Side-chain swaps in a minibinder against a Dermacoccus peptidase C39 protein

The target was the peptidase C39 domain-containing protein from Dermacoccus, possibly a single domain of it.

Target sequence: MTEPDQVQGADWEAWRTVGCGVEALHHVLTQADVDVNLNEVLRAALAADGYDDALGWRHRALVEVAAAHGVPGEIVSGLDVDTLTHNGGAVWLVSVTAPEQFACTHLVAPDSRDGRLDVFWPQVHPQFGGRFLADPRWFGPKMTGRGTQFEVSA

Starting binder sequence: MKEFEFRFKNGELDFENIDGDPDIGEEFLEIFRKNNGEVDDELIFYMISVIAEKLEDAKNPEVYIDYEDDDELVIRIEYDEN

Folding the sequences together gives this model.
Amino acid sequence: MTEPDQVQGADWEAWRTVGCGVEALHHVLTQADVDVNLNEVLRAALAADGYDDALGWRHRALVEVAAAHGVPGEIVSGLDVDTLTHNGGAVWLVSVTAPEQFACTHLVAPDSRDGRLDVFWPQVHPQFGGRFLADPRWFGPKMTGRGTQFEVSA
Amino acid sequence: MKEFEFRFKNGELDFENIDGDPDIGEEFLEIFRKNNGEVDDELIFYMISVIAEKLEDAKNPEVYIDYEDDDELVIRIEYDEN
């Protein structure tokens, strides 16, 4: 559980092992041309009471942080891979099941491109920028059904 | 451009070193055997991370995770030399 005074002193290096939601949200904000760094996103998300030891990063808090930076979003349930592939102009945060070596519920940022998903998956391949191009048939079974659709202004 | 290709089908790993370092393929076959010939996301992400470490200076890397047919998972890494 995050204490209020921890929010003011929060530093990305101390949070990086459980920071997947913050890293993925920072990626979303960067796609929307918001000039913000990881420490700023982390502190805003913690100030929104965004992290829970049992639940990980709360989607509502991440939506609030993005909205505060001019990037509105809507939380979606029942989200499947077909929805992602048919809405290639949208920016997404998607909840996925993850291998056991990842200690938290994972949030990833897929973007639909030419029949594949260009997926930013925090902390998996830092040397490759955390990105890979995935067949929807591989990605779909990993989705929990929860996610957020963000609107990116022209 | 250089590439590696790993194919998982029916509990078997097939490695195609199309212009990459063949010693990487041998390392992955050993890891696969230690995992009792099973393929899961943990093994896939580990294998990709080992390749990424060995290719840390590569330019323009792209990682593909595809299915061919209903039962062959293909992992392809494309990159340019330094």
């Amino acid at each position: 559980m995050t204490e209020p005074d921890q929010v003011q002193g929060a530093d990305w290096e101390a949070w990086r092992t459980v920071g997947c939601g913050v890293e993925a949200l920072h990626h979303v904000l960067t796609q929307a041309d918001v000039d913000v760094n990881l420490n700023e996103v982390l502190r805003a998300a913690l100030a929104a009471d965004g992290y829970d030891d049992a639940l990980g990063w709360r989607h509502r808090a991440l939506v609030e942080v993005a909205a505060a930076h001019g990037v509105p979003g809507e939380i979606v349930s029942g989200l499947d891979v077909d929805t992602l592939t048919h809405n290639g102009g949208a920016v997404w945060l998607v909840s996925v099941t993850a291998p056991e070596q990842f200690a938290c519920t994972h949030l990833v940022a897929p973007d639909s491109r030419d029949g594949r998903l260009d997926v930013f998956w925090p902390q998996v391949h830092p040397q490759f920028g955390g990105r890979f191009l995935a067949d929807p048939r591989w990605f779909g079974p990993k989705m929990t059904g929860r996610g957020t659709q963000f609107e990116v202004s022209a | 451009m250089k590439e590696f290709e790993f194919r998982f089908k029916n509990g078997e790993l097939d490695f195609e070193n199309i212009d990459g370092d063949p010693d990487i393929g041998e390392e992955f076959l050993e890891i696969f055997r230690k995992n009792n010939g099973e393929v899961d996301d943990e093994l896939i992400f580990y294998m990709i991370s080992v390749i990424a470490e060995k290719l840390e200076d590569a330019k323009n890397p792209e990682v593909y995770i595809d299915y061919e047919d209903d039962d062959e998972l293909v992992i392809r890494i494309e990159y340019d030399e330094n």

All structures and outcomes here were computed predictions, and none was checked by experiment.

1. L73->E, in binder strand 4, sent predicted binding downward from the parent, the best design so far. Both side chains only grazed target W138. Placing a charge beside that aromatic ring may have been unfavorable, but the direct contact explained little.

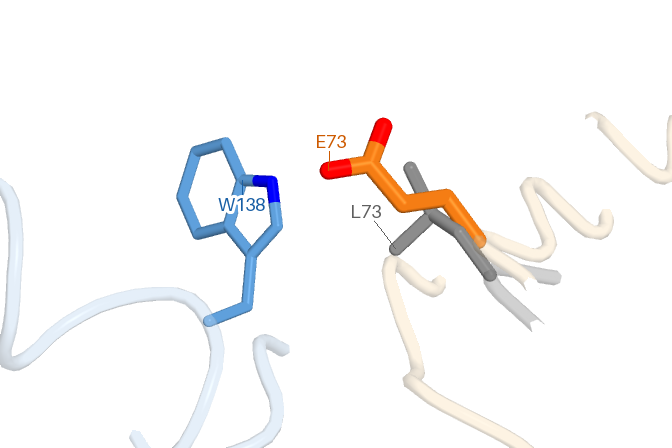
L73->E beside target W138, with the old side chain gray, the new one orange and the target blue. In every panel, a dashed line is a polar contact in that particular model; the text follows the consensus of the predictions, so the two can differ.

2. With D41->Y + A52->G + I65->L, the binder's predicted rank fell far below the parent's. In binder helix 2, Y41 gained packing but gave up the salt bridge to target K142, while G52 lost alanine's packing against target Q127 and F128. In strand 3, binder L65 kept the backbone hydrogen bonds to target L133 and D135. No single swap could be blamed.

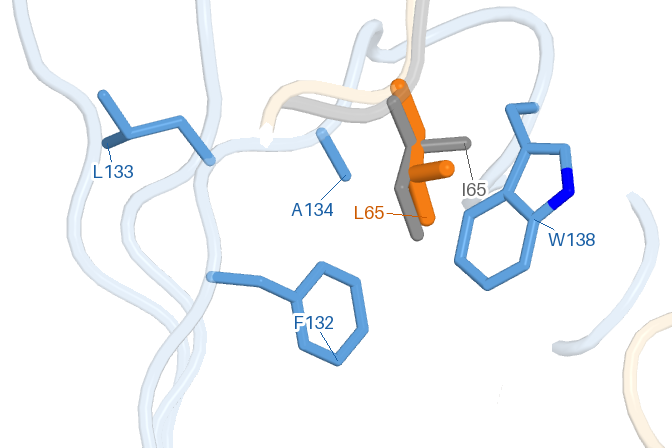
I65->L with target F132, L133, A134 and W138.

3. The thing to know about D41->Y + I48->Y + Y64->I was that it weakened the modelled interaction. Binder Y41 lay against target W121, Y48 reached target V124 and the R131 backbone, and I64 kept tyrosine's partners. The bridge to target K142 was again missing, a plausible cost, and binder F45 also lost its hold on target F132 and W138.

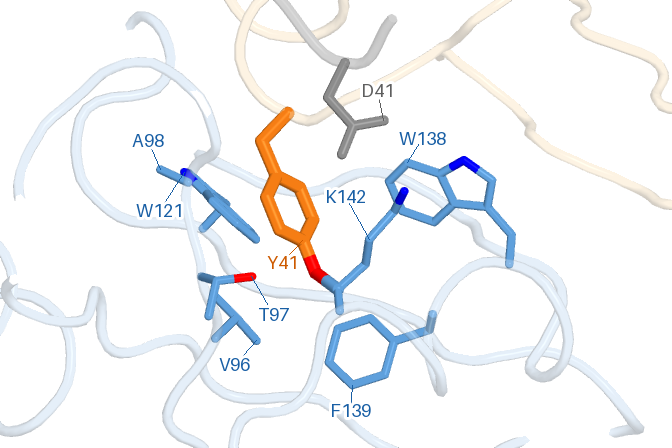
D41->Y among target residues including W121, W138 and K142.

4. Predicted binding, given Y64->E + D66->E + D69->Y, stayed about level. In binder strand 3, E64 still touched target L133 but no longer R116, while E66 preserved the salt bridge to target R116. Binder Y69, in a loop, found no stable partner. The swaps were not kept.

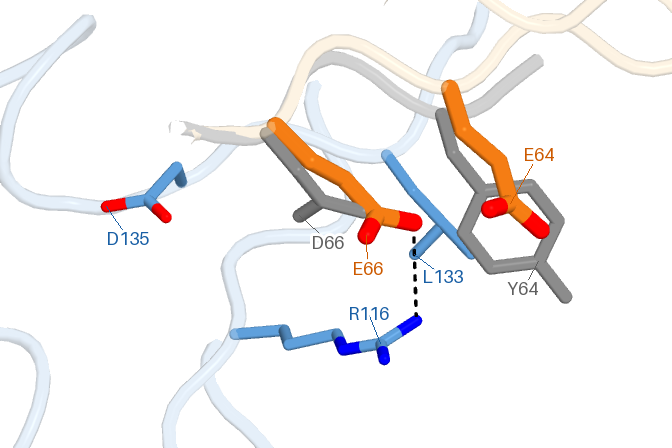
Y64->E + D66->E with target R116, L133 and D135.

5. If tested, V63->Y was expected to come out roughly level with the parent. Like valine, this strand 3 tyrosine rested against target F128 and F132 and paired its backbone with target L133. The site apparently had room for a ring without rewarding it, and valine stayed.

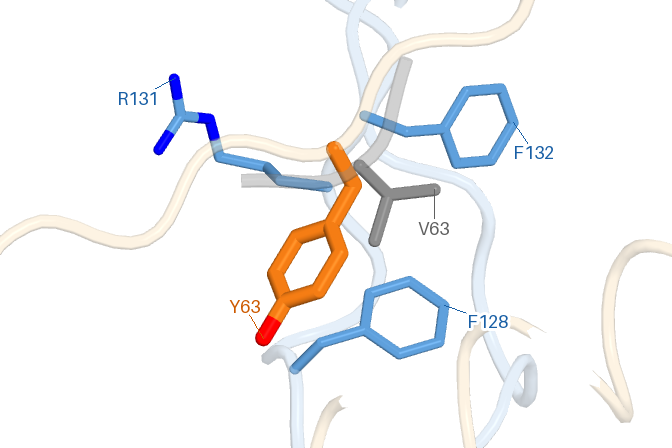
V63->Y with target F128, R131 and F132.

6. For F45->K, the direction of predicted binding was downward. From binder helix 2, phenylalanine had reached into a largely hydrophobic pocket of target P99, F102, W121, V124, H125, F132 and W138. Lysine retained only target F102. A flexible, charged chain was probably a poor substitute for a flat ring among these aromatics.

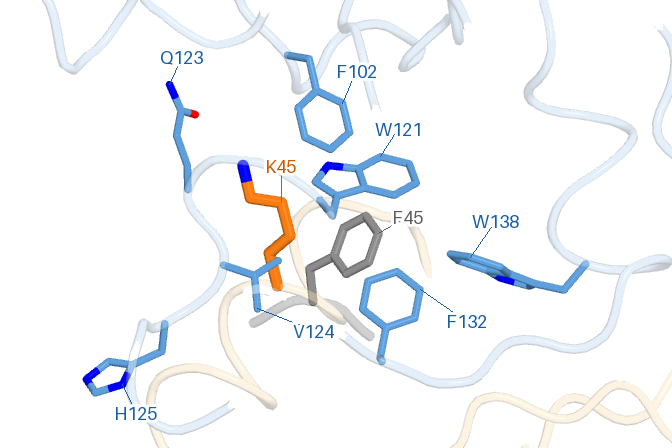
F45->K among target residues including F102, W121, F132 and W138.

7. With I48->A, the variant was predicted to rank below the parent. The helix 2 isoleucine had leaned on target H125 and F128, whereas alanine met target V124. Binder F45 also lost target W121 and F132, suggesting that position 48 helped seat the helix over the pocket.

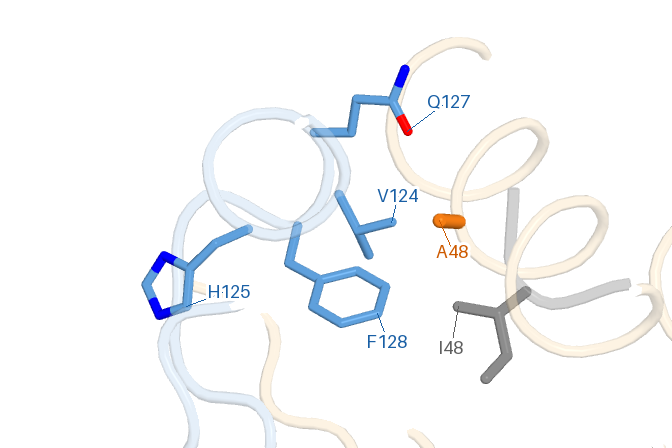
I48->A with target V124, H125, Q127 and F128.

8. The main point about A52->K + Y67->N + L73->M was that it weakened the predicted interaction. Binder N67, in strand 3, kept the backbone bonds to target D135 and R137 but lost tyrosine's packing against target W138, which binder M73 now touched. Binder positions 48, 52 and 77 all lost target F128. Poorer coverage of these rings was a possible cause, though no swap was isolated.

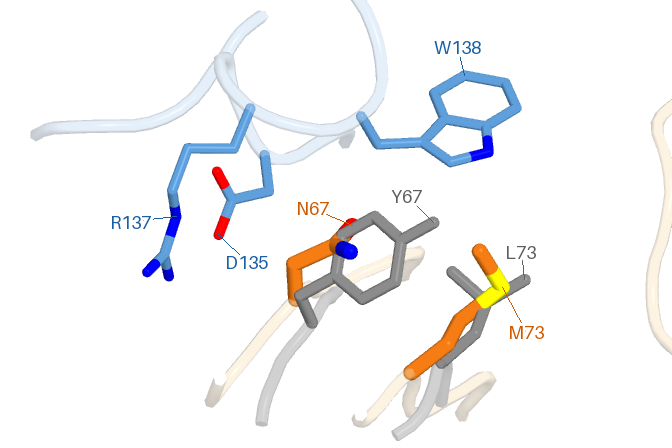
Y67->N + L73->M with target D135, R137 and W138.

9. Computed binding, given V63->I, rose. Isoleucine kept valine's contacts with target F128 and F132 and its backbone bond to target L133. Nearby, binder A52 gained target H125 and binder L55 gained target F128. A slightly larger side chain, still beta-branched and so suited to a strand, may have fitted more snugly than valine or tyrosine. This variant became the parent.

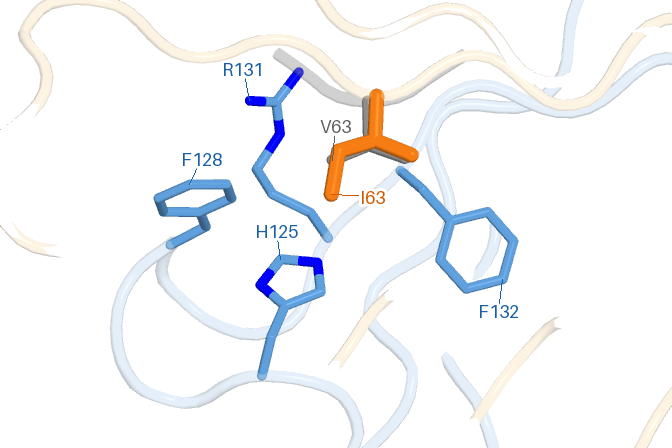
V63->I with target H125, F128, R131 and F132.

10. In a test, D69->S would be expected to finish about even with the new parent. Both loop residues merely brushed target R137. Binder D70 formed a salt bridge with that arginine without evident benefit, and the swap was left behind.

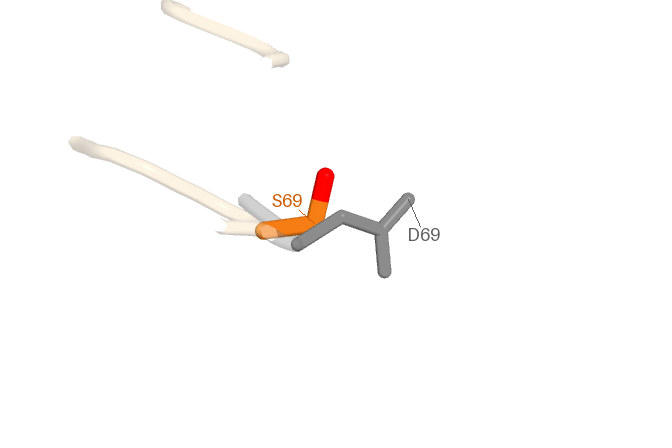
D69->S, with no target residue near enough to draw.

11. E42->F moved predicted binding downward. The helix 2 glutamate had touched target P99, and phenylalanine added target Q101 and F102. However, binder A52 lost target H125 and binder L55 lost target F128. Bulk near one end of the helix may have disturbed the other, so added local packing was no guarantee of improvement.

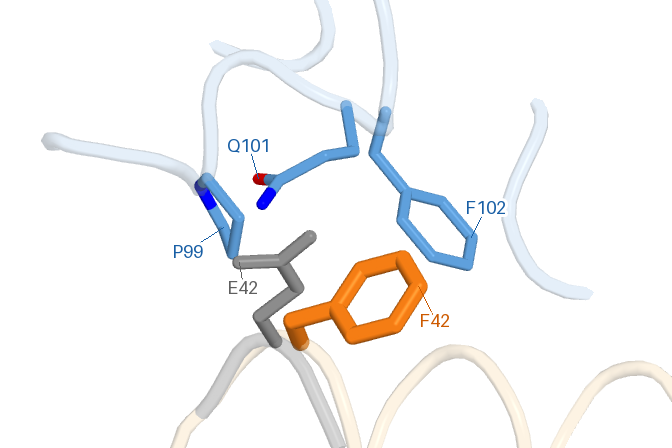
E42->F with target P99, Q101 and F102.

12. With D66->A, the binder placed below the parent in the prediction. Alanine removed the salt bridge to target R116, along with a like-charge approach to target D135. The bridge seemed to outweigh that repulsion, consistent with variant 4, where glutamate preserved it and the outcome was level.

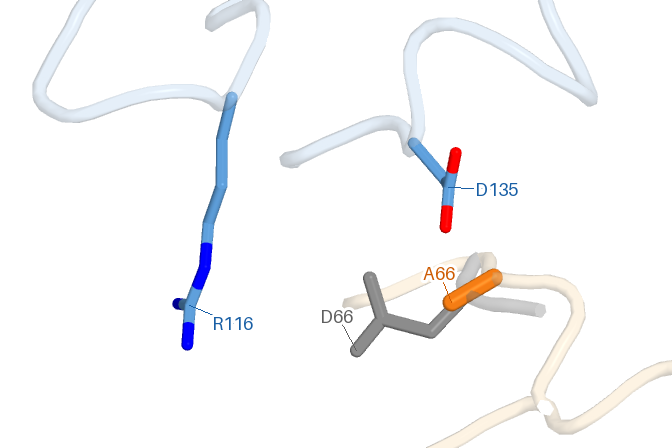
D66->A with target R116 and D135.

13. What mattered about D41->L + F45->V + E62->D was that it greatly weakened the modelled interaction. Binder L41 added hydrophobic contacts but could not form the salt bridge to target K142. The small V45 reached only target F102 and W121, and the shorter D62, in strand 3, lost a salt bridge to target R131. An underfilled pocket and lost charge pairs could both have contributed.

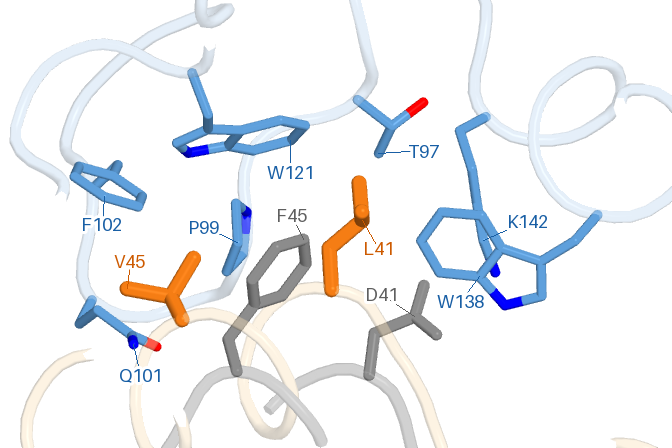
F45->V + D41->L with target residues including P99, F102, W121, W138 and K142.

14. Predicted binding, given D21->H + A52->G + K59->S, went up. Binder loop positions 21 and 59 had no lasting target contact before or after. G52 only skimmed target H125 and F128, where alanine had packed, while binder Y67 gained packing with target D135 and binder D70 bridged to target R137. The contacts did not clearly explain the gain, and A52->G had also been part of the much poorer variant 2. All three swaps were carried forward.

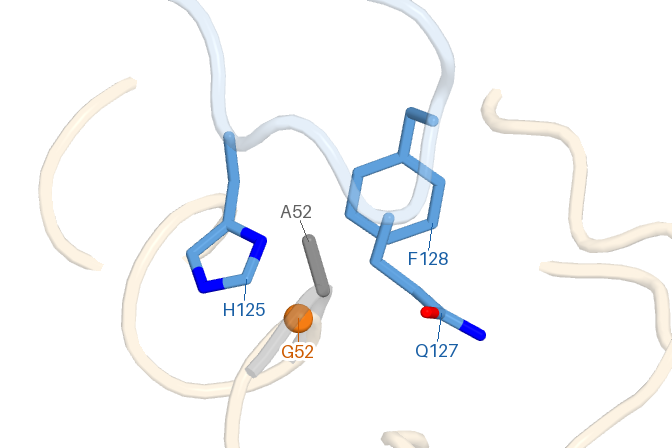
A52->G with target H125, Q127 and F128.

15. Put to a test, E42->S was expected to roughly match this parent. Glutamate had only glanced off target P99 and Q101, and the serine variant made a backbone hydrogen bond with target Q101. This edge position seemed to tolerate a small polar residue better than a bulky ring, but the swap was not adopted.

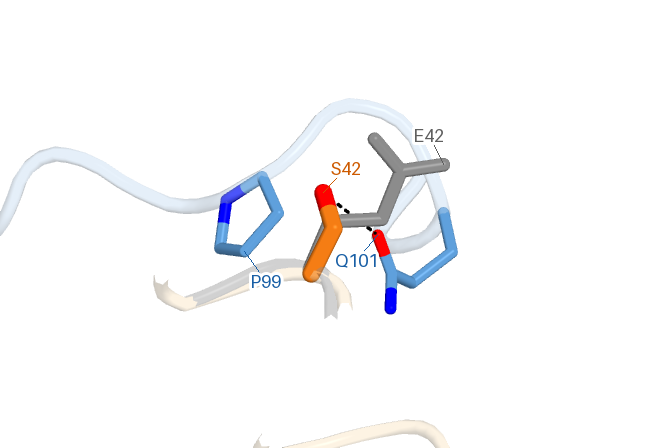
E42->S with target P99 and Q101.

16. For I48->M, predicted binding pointed downward. Methionine settled against target V124 and F132 and left target F128, isoleucine's partner. Alanine had also abandoned that ring, suggesting that isoleucine's shape mattered beyond its hydrophobicity.

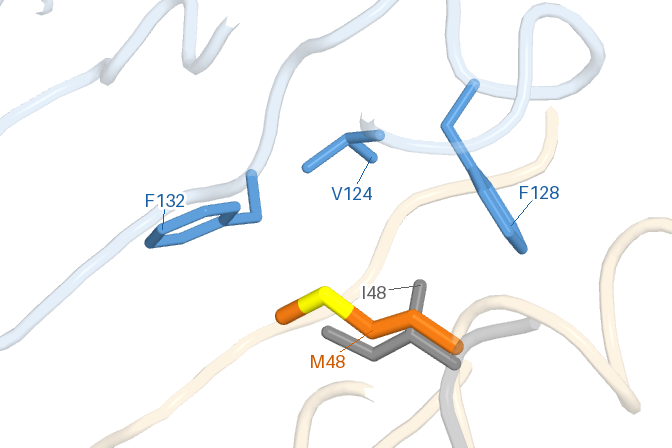
I48->M with target V124, F128 and F132.

17. With A58->V, the binder was predicted to rank above the parent. This loop position lost its backbone hydrogen bond with target Q127, but binder G52 gained one to the same residue, and binder E53 formed a hydrogen bond with target H125. Valine itself hardly met the target, so it may have acted by repositioning the end of helix 2. The swap was kept.

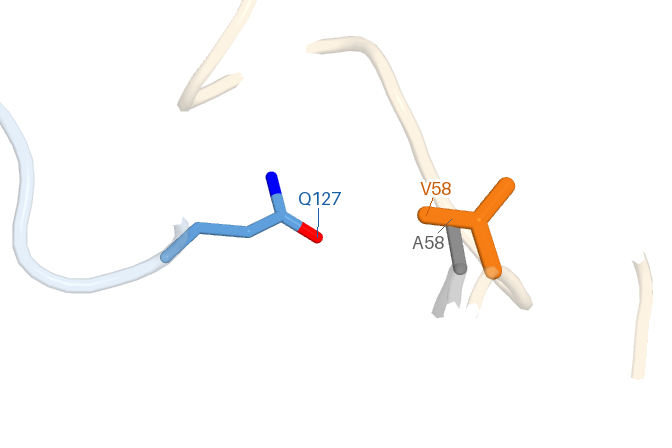
A58->V with target Q127.

Variant 17 was the best overall, carrying D21->H + A52->G + A58->V + K59->S + V63->I. It was predicted to bind far better than the starting design, with a confidently modelled interface.

Final binder sequence: MKEFEFRFKNGELDFENIDGHPDIGEEFLEIFRKNNGEVDDELIFYMISVIGEKLEDVSNPEIYIDYEDDDELVIRIEYDEN

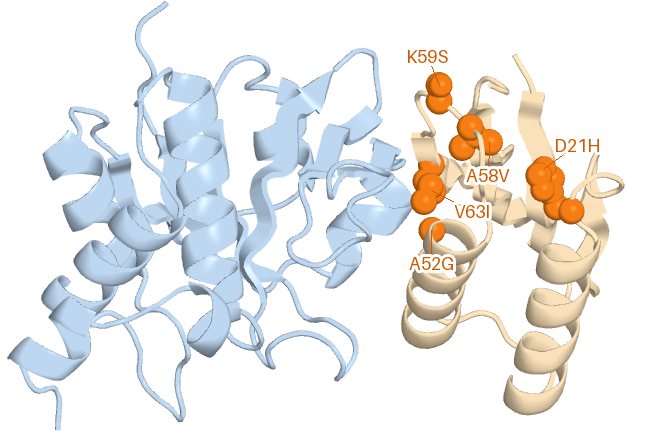
The final complex, with the target pale blue, the binder pale orange and the side chains that differ from the start as orange spheres.

The predictions favored a binder that paired strand 3 with the target backbone at L133 and D135 and laid helix 2 across the neighboring aromatic surface. On the helix, they favored phenylalanine at binder position 45, in the pocket around target F102, W121, F132 and W138, and isoleucine at 48 against target F128. On the strand, isoleucine did best at binder position 63. Binder I65 and Y67 covered target W138, although neither was swapped alone.

Around that core, the predictions favored an acid at binder position 66 facing target R116, and probably one at 41 facing target K142, though that evidence came only from combined swaps. The best design also had hydrogen bonds from the end of helix 2 to target H125 and Q127, with valine nearby at binder position 58. The binder changes to avoid, by these predictions, were a charged or probably a small residue at 45, alanine or methionine at 48, a bulky ring at 42, glutamate at 73 and loss of the acid at 66.